# Side-chain swaps in a minibinder against translation initiation factor IF-3

Target sequence (IF-3, possibly a single domain): MITNEQIRATEVLLTGVNGENLGVVPTKEALQMAKSLKVDLVCTSLMSSPPPCKLAGKGASKMEKNKAQQQERKASTGTKLKEIRLTSLIEEHDYDTKKRQAERILTAGNDVQLTVLVDKKKTDPAKQLVERLIRDLEHCGKQDKGIQVSGKQVIAILRAK

Starting minibinder: SERERLREIARRIFERQFGGNEEAEREFERFMYYNVGLLDDEEGHEDFMEMFLRFIRRLQAQQ

This is the structural model for those sequences.
Amino acid sequence: MITNEQIRATEVLLTGVNGENLGVVPTKEALQMAKSLKVDLVCTSLMSSPPPCKLAGKGASKMEKNKAQQQERKASTGTKLKEIRLTSLIEEHDYDTKKRQAERILTAGNDVQLTVLVDKKKTDPAKQLVERLIRDLEHCGKQDKGIQVSGKQVIAILRAK
Amino acid sequence: SERERLREIARRIFERQFGGNEEAEREFERFMYYNVGLLDDEEGHEDFMEMFLRFIRRLQAQQ
């Protein structure tokens, strides 16, 4: 199988990790995507031009590596506040991604602002999402103040433990 | 920077498939608004690209 830098074509017909049709993409960009996703770019046929290629492989769990590295976190007062933005209509996979983002920030000793935009003036779903995140992040973050609710957004701040 | 490269790659892939579609353009702007922060650290780069692929898949399913 021809993979990665062995692919000499300047463009590839690219399929994503889960079968996404990404169209014709410059090989250089496809390689950068493969690198960022921690997968290989695999040529599936040599019979066509541009050759069909797929992003294939299993990414390593970042959370397992981060747990091992985070034990040496410095207890510094120079914390930063980082914002995470969510929609109240977020799907479970995307929720898990945002939660992991918050965990990385808090475990590194930084604070998190959770900002949920209110959909069609429905503040209850946005508040419930923030409350869920606060509960799910309790092991690494502590709520700083009450949840701030407006007609446009719901905001909470979590401090690194 | 790798942050800028990944942003540009996502934009170019989106534009090739959905450029000129005003509704899709609004959806891409929303995607970037919510998710560009994932590019702030190297571990978030993988998450950003995974979410981008899911975004593309959702748009294609709407056709």

The binder's first helix lay against target Leu22, Glu29, Met33 and Ser36. Its second helix met the strand carrying target Arg85 and Leu86, and its third ran past target Leu37, Asp94, Thr97 and Arg104. All structures and binding changes described here were computed, with none measured experimentally. Each mutant was built from, and compared with, the incumbent, the best design so far.

## I9R, R16N and R57T

With I9R, R16N and R57T, predicted binding was essentially unchanged, and the starting design stayed. Binder Ile9 had touched target Glu29, Gln32 and Met33, Arg16 had formed a salt bridge with target Glu29, and Arg57 had rested on target Glu20. No replacement held a steady contact, and the pose shifted. These losses did not explain the neutral result.

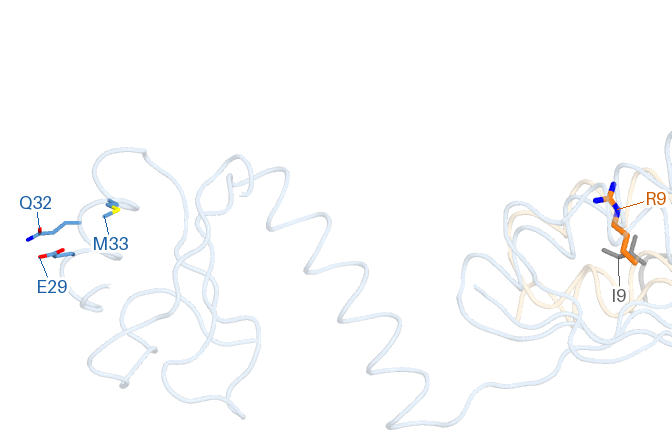
I9R near target Glu29, Gln32 and Met33, with the old side chain gray, the new one orange and target residues blue. Each close-up shows one of several predicted models, with close polar atoms joined by dashes; the description keeps to bonds found in a majority of the models.

## E50Y and Q60H

The pair E50Y and Q60H had little computed effect and was not kept. In the third helix, the larger Tyr50 retained target Leu37 and reached target Val17. Binder His60 preserved the hydrogen bond to the backbone of target Asn21 and added packing there, without evident benefit.

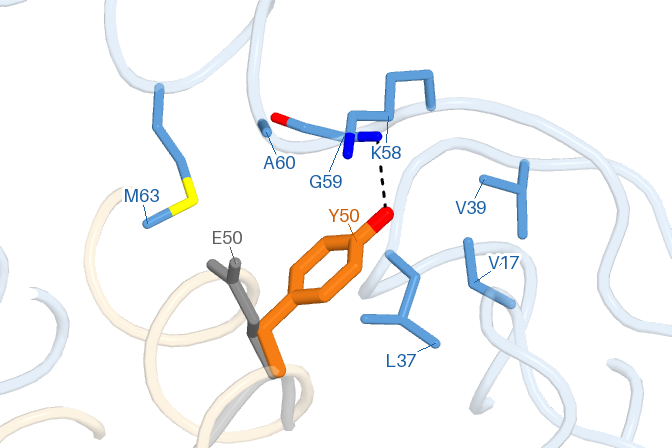
E50Y with target Val17, Leu37 and Val39.

## N35Q and L53R

Predicted binding was weaker with N35Q and L53R. Binder Gln35 kept the loop's hydrogen bond to target Lys98, but Arg53 lost leucine's packing against target Glu20, Leu22 and Leu37. The pose moved and first-helix contacts dropped away. A charged side chain probably suited this largely hydrophobic patch poorly.

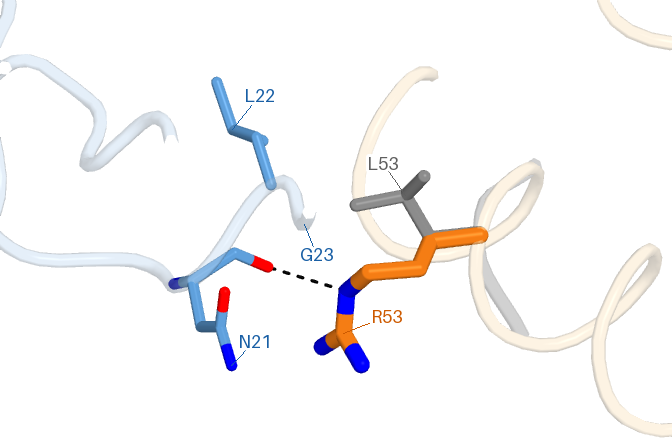
L53R near target Asn21, Leu22 and Gly23, with the old binder overlaid on the new pose.

## Y34K and E43W

The modelled interface deteriorated sharply with Y34K and E43W. Binder Tyr34, in the second helix, had nestled among target Arg85, Leu86, Thr87 and Leu117; lysine retained only Thr87 and the backbone hydrogen bond to target Lys98. Binder Trp43 touched target Gln101 and Arg104 but could not reproduce glutamate's salt bridge to Arg104. Either loss may have mattered.

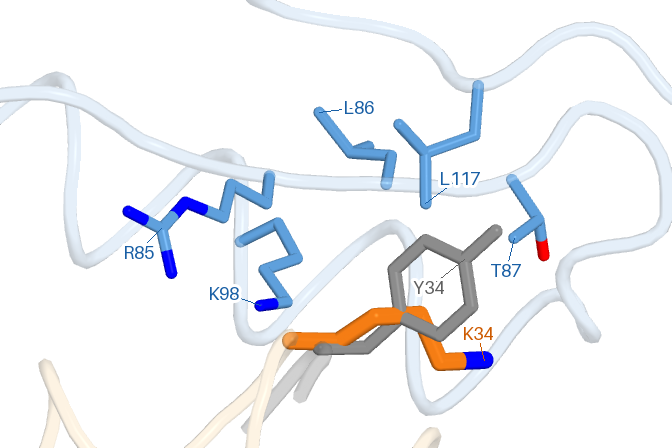
Y34K among target Arg85, Leu86, Thr87, Lys98 and Leu117.

## R16A, N35Q and L53H

The mutant carrying R16A, N35Q and L53H was expected to be a weaker binder. Its Ala16 gave up target Pro26 and Glu29, while its Gln35 still bonded to target Lys98. Like arginine before it, binder His53 found no stable partner and the pose changed, again suggesting a need for hydrophobic packing there.

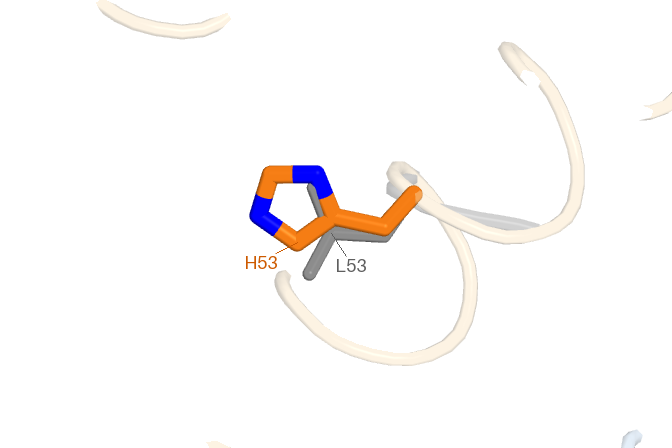
L53H, with the old binder overlaid on the new pose and no target residue close enough to draw.

## Y34E and L53M

Combining Y34E and L53M was computed to be unfavorable. Binder Met53 kept leucine's partners and added target Gly16 and Val17. Binder Glu34, however, lost target Arg85, Leu86 and Leu117, as lysine had, making it the likelier cause. Salt bridges to target Glu91 and Arg104 also disappeared.

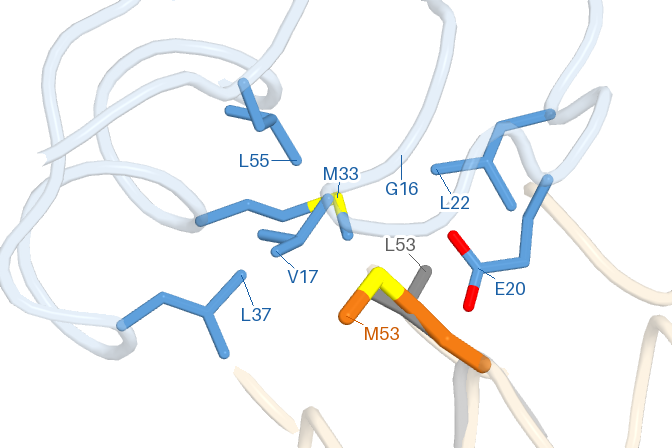
L53M with target Gly16, Val17, Glu20, Leu22 and Leu37.

## Y34F and H45A

Y34F with H45A gave stronger predicted binding, and this mutant became the incumbent. Binder Phe34 preserved all of tyrosine's contacts, so the hydroxyl appeared dispensable. Binder His45 had only grazed target Ser36, and alanine made no lasting contact. Binder Glu2 gained a salt bridge to target Lys35, while Glu46 lost one to target Lys62. Neither swap could be credited alone.

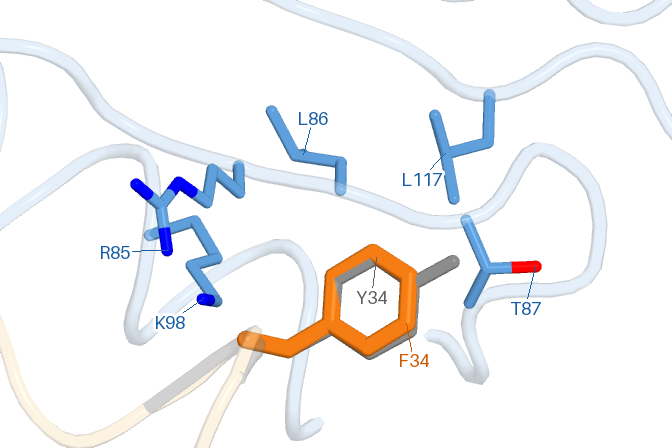
Y34F among target Arg85, Leu86, Thr87, Lys98 and Leu117.

## R12E, F34L and R57H

After R12E, F34L and R57H, the modelled interface was about as good as the incumbent's, which remained in place. Binder Leu34 reached the same partners as phenylalanine, implying that a ring was not essential. Binder His57 stayed on target Glu20. Binder Glu12 replaced a salt bridge to target Glu29 with a like-charge approach, at no apparent net cost.

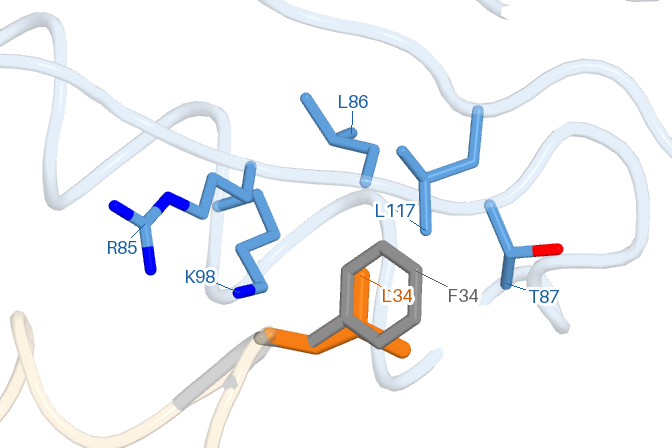
F34L among target Arg85, Leu86, Thr87, Lys98 and Leu117.

## E2N and Y33I

The predicted effect of E2N and Y33I was strongly negative. Binder Asn2 lost the salt bridge to target Lys35. Binder Ile33 still touched target Arg85 but lacked the hydrogen bond that tyrosine's backbone had made to it, perhaps because the branched side chain altered the local fit. Binder Glu43 also lost its bridge to target Arg104.

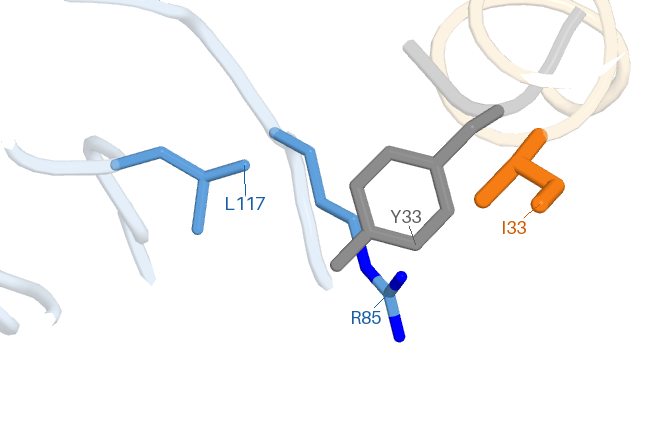
Y33I beside target Arg85 and Leu117.

## I9V, Q17H and F34R

Together, I9V, Q17H and F34R weakened predicted binding. The shorter binder Val9 lost target Gln32, whereas His17 extended glutamine's backbone hydrogen bonding from target Asn21 and Leu22 to Gly23. Binder Arg34 no longer packed against target Arg85, and its positive charge plausibly fitted badly near that residue and target Lys98.

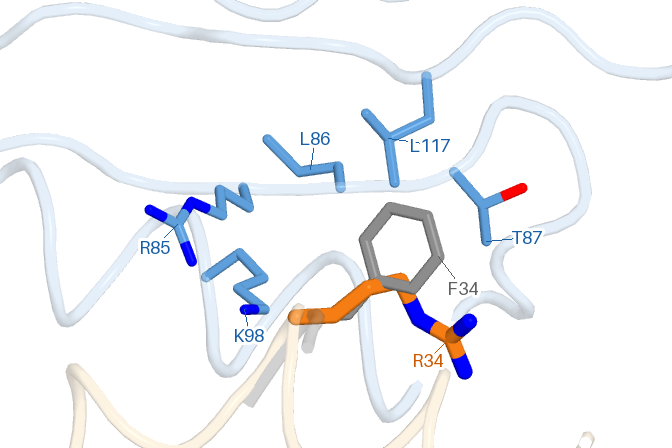
F34R among target Arg85, Leu86, Thr87, Lys98 and Leu117.

## L6T, F34W and E43Q

L6T, F34W and E43Q were computed to be highly unfavorable. Binder Trp34 retained phenylalanine's contacts, so no lost contact implicated its bulk. Binder Thr6 fell away from target Ser36, and the neutral Gln43 touched target Arg104 without a salt bridge. Those losses offered the more direct explanation.

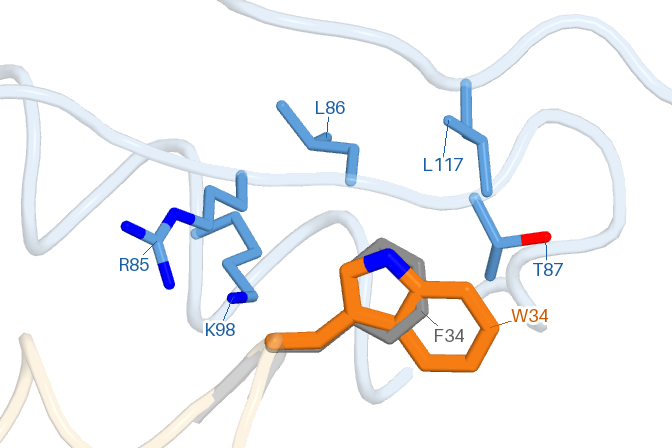
F34W among target Arg85, Leu86, Thr87, Lys98 and Leu117.

## D41E and E50D

D41E and E50D left predicted binding level and were not adopted. In the binder's loop, Glu41 maintained the salt bridge to target Arg104, while Asp50 in the third helix exchanged packing on target Leu37 for a hydrogen bond to target His93. Binder Glu2 and Glu43 lost their salt bridges, so neither bridge seemed indispensable.

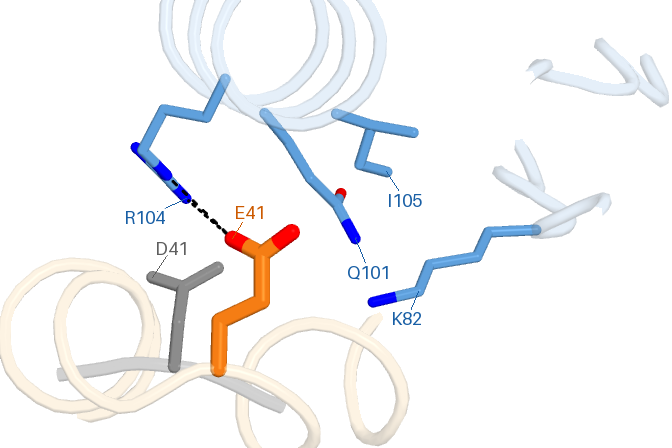
D41E near target Lys82, Gln101, Arg104 and Ile105.

## R5E, E46Q and Q60H

The modelled interface improved with R5E, E46Q and Q60H, and all were carried forward. Binder Glu5 hydrogen-bonded to target Gln32, which arginine had only brushed. Binder Gln46 surrendered a salt bridge to target Lys38 but packed against both Leu37 and Lys38. Binder His60 again packed on target Asn21; its earlier appearance in a neutral mutant hinted that the other swaps contributed.

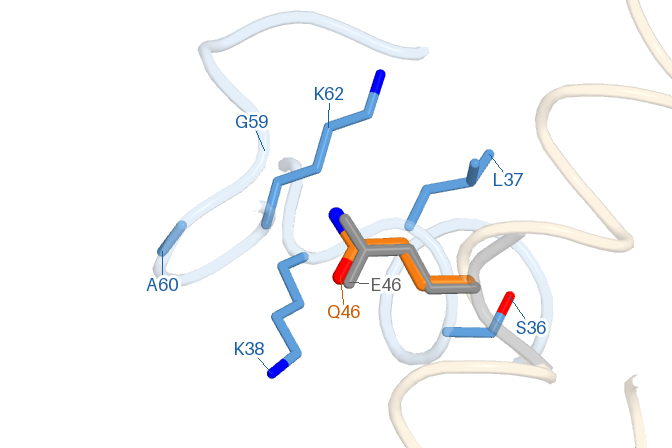
E46Q near target Ser36, Leu37, Lys38 and Lys62.

## R12H and Q46S

R12H and Q46S had a negative predicted effect. Binder His12 held target Glu29 through a hydrogen bond instead of a salt bridge. Binder Ser46 bonded to the backbone of target Ser36 but left Leu37 and Lys38. Since charge reversal at binder position 12 had been tolerated, the lost packing was the likelier cause.

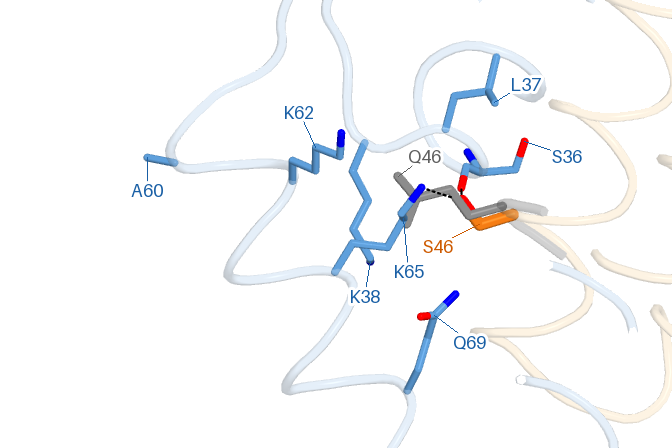
Q46S near target Ser36, Leu37 and Lys38.

## E43D and Q46W

Predicted binding was much weaker with E43D and Q46W. Binder Asp43 kept its charge but, with a shorter reach, made no salt bridge to target Arg104. The bulky binder Trp46 left target Lys38 and settled against Val17, Leu37 and Leu55. The pose shifted and first-helix contacts rearranged, possibly to accommodate the ring.

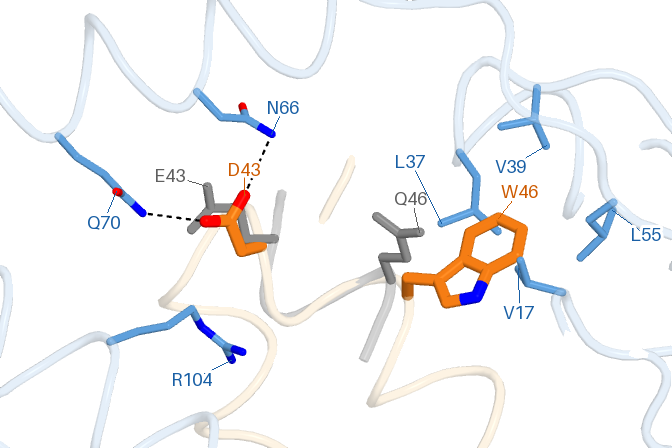
Q46W and E43D with target Val17, Leu37, Leu55 and Arg104.

## R30K, Q46M and L53V

With R30K, Q46M and L53V, the modelled interface deteriorated. Binder Lys30 lost arginine's salt bridge to target Asp119, and Met46 retained target Leu37 but not Lys38. The smaller binder Val53 kept target Glu20 and Leu22 but no longer reached Val17 or Leu37. Every swap removed contact, so the cause remained unresolved.

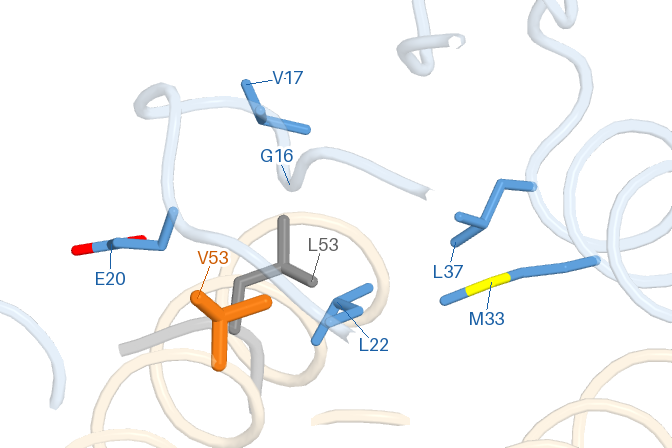
L53V with target Val17, Glu20, Leu22 and Leu37.

## I13T and L38E

I13T and L38E yielded a design expected to be a stronger binder, and it replaced the incumbent. Binder Thr13 kept target Leu22 and Met33 but lost Val25. In the loop, binder Glu38 moved from leucine's site on target Thr97 and Gln101 to Lys82 and Glu83, despite the latter's like charge. Binder Leu39 gained target Ile105, and Asp47 bonded to target Gln101. This rearrangement may have mattered more than the swapped residues' own contacts.

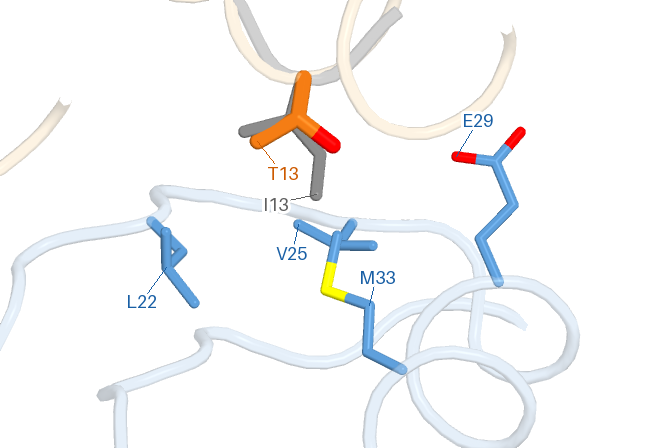
I13T near target Leu22, Val25, Glu29 and Met33.

## The resulting design

The best design carried R5E, I13T, Y34F, L38E, H45A, E46Q and Q60H. Its interface was modelled with confidence, and predicted binding was far stronger than at the start.

Final sequence: SEREELREIARRTFERQFGGNEEAEREFERFMYFNVGELDDEEGAQDFMEMFLRFIRRLHAQQ

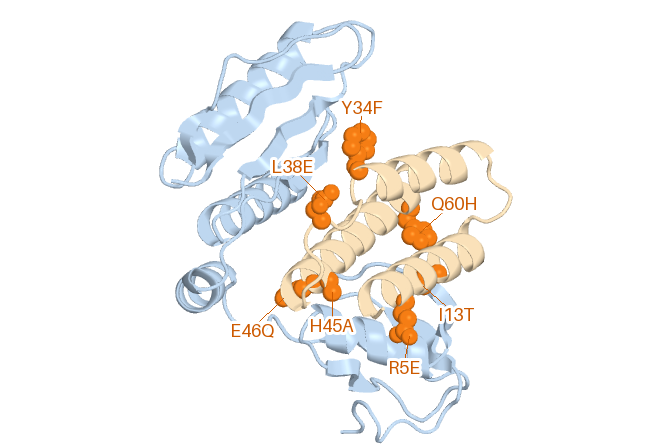
The final complex, with the target pale blue, the binder pale orange and side chains differing from the start as orange spheres.

## What the predictions favored

Because swaps always came in groups, these preferences were inferences. The predictions favored phenylalanine or leucine at binder position 34, against target Arg85, Leu86, Thr87 and Leu117, with Tyr33 alongside. They favored leucine at binder position 53, by target Glu20 and Leu22; glutamine at 46, across target Leu37 and Lys38; and glutamate at 43, facing target Arg104. Binder Leu6, Ile9 and Gln17 held the first helix to the target in the final model, while positions 12, 50 and 57 appeared permissive.

The changes to avoid, by the same predictions, were charge at binder position 34, polar or smaller residues at 53, very small or bulky residues at 46, and replacement of Glu43, even by aspartate.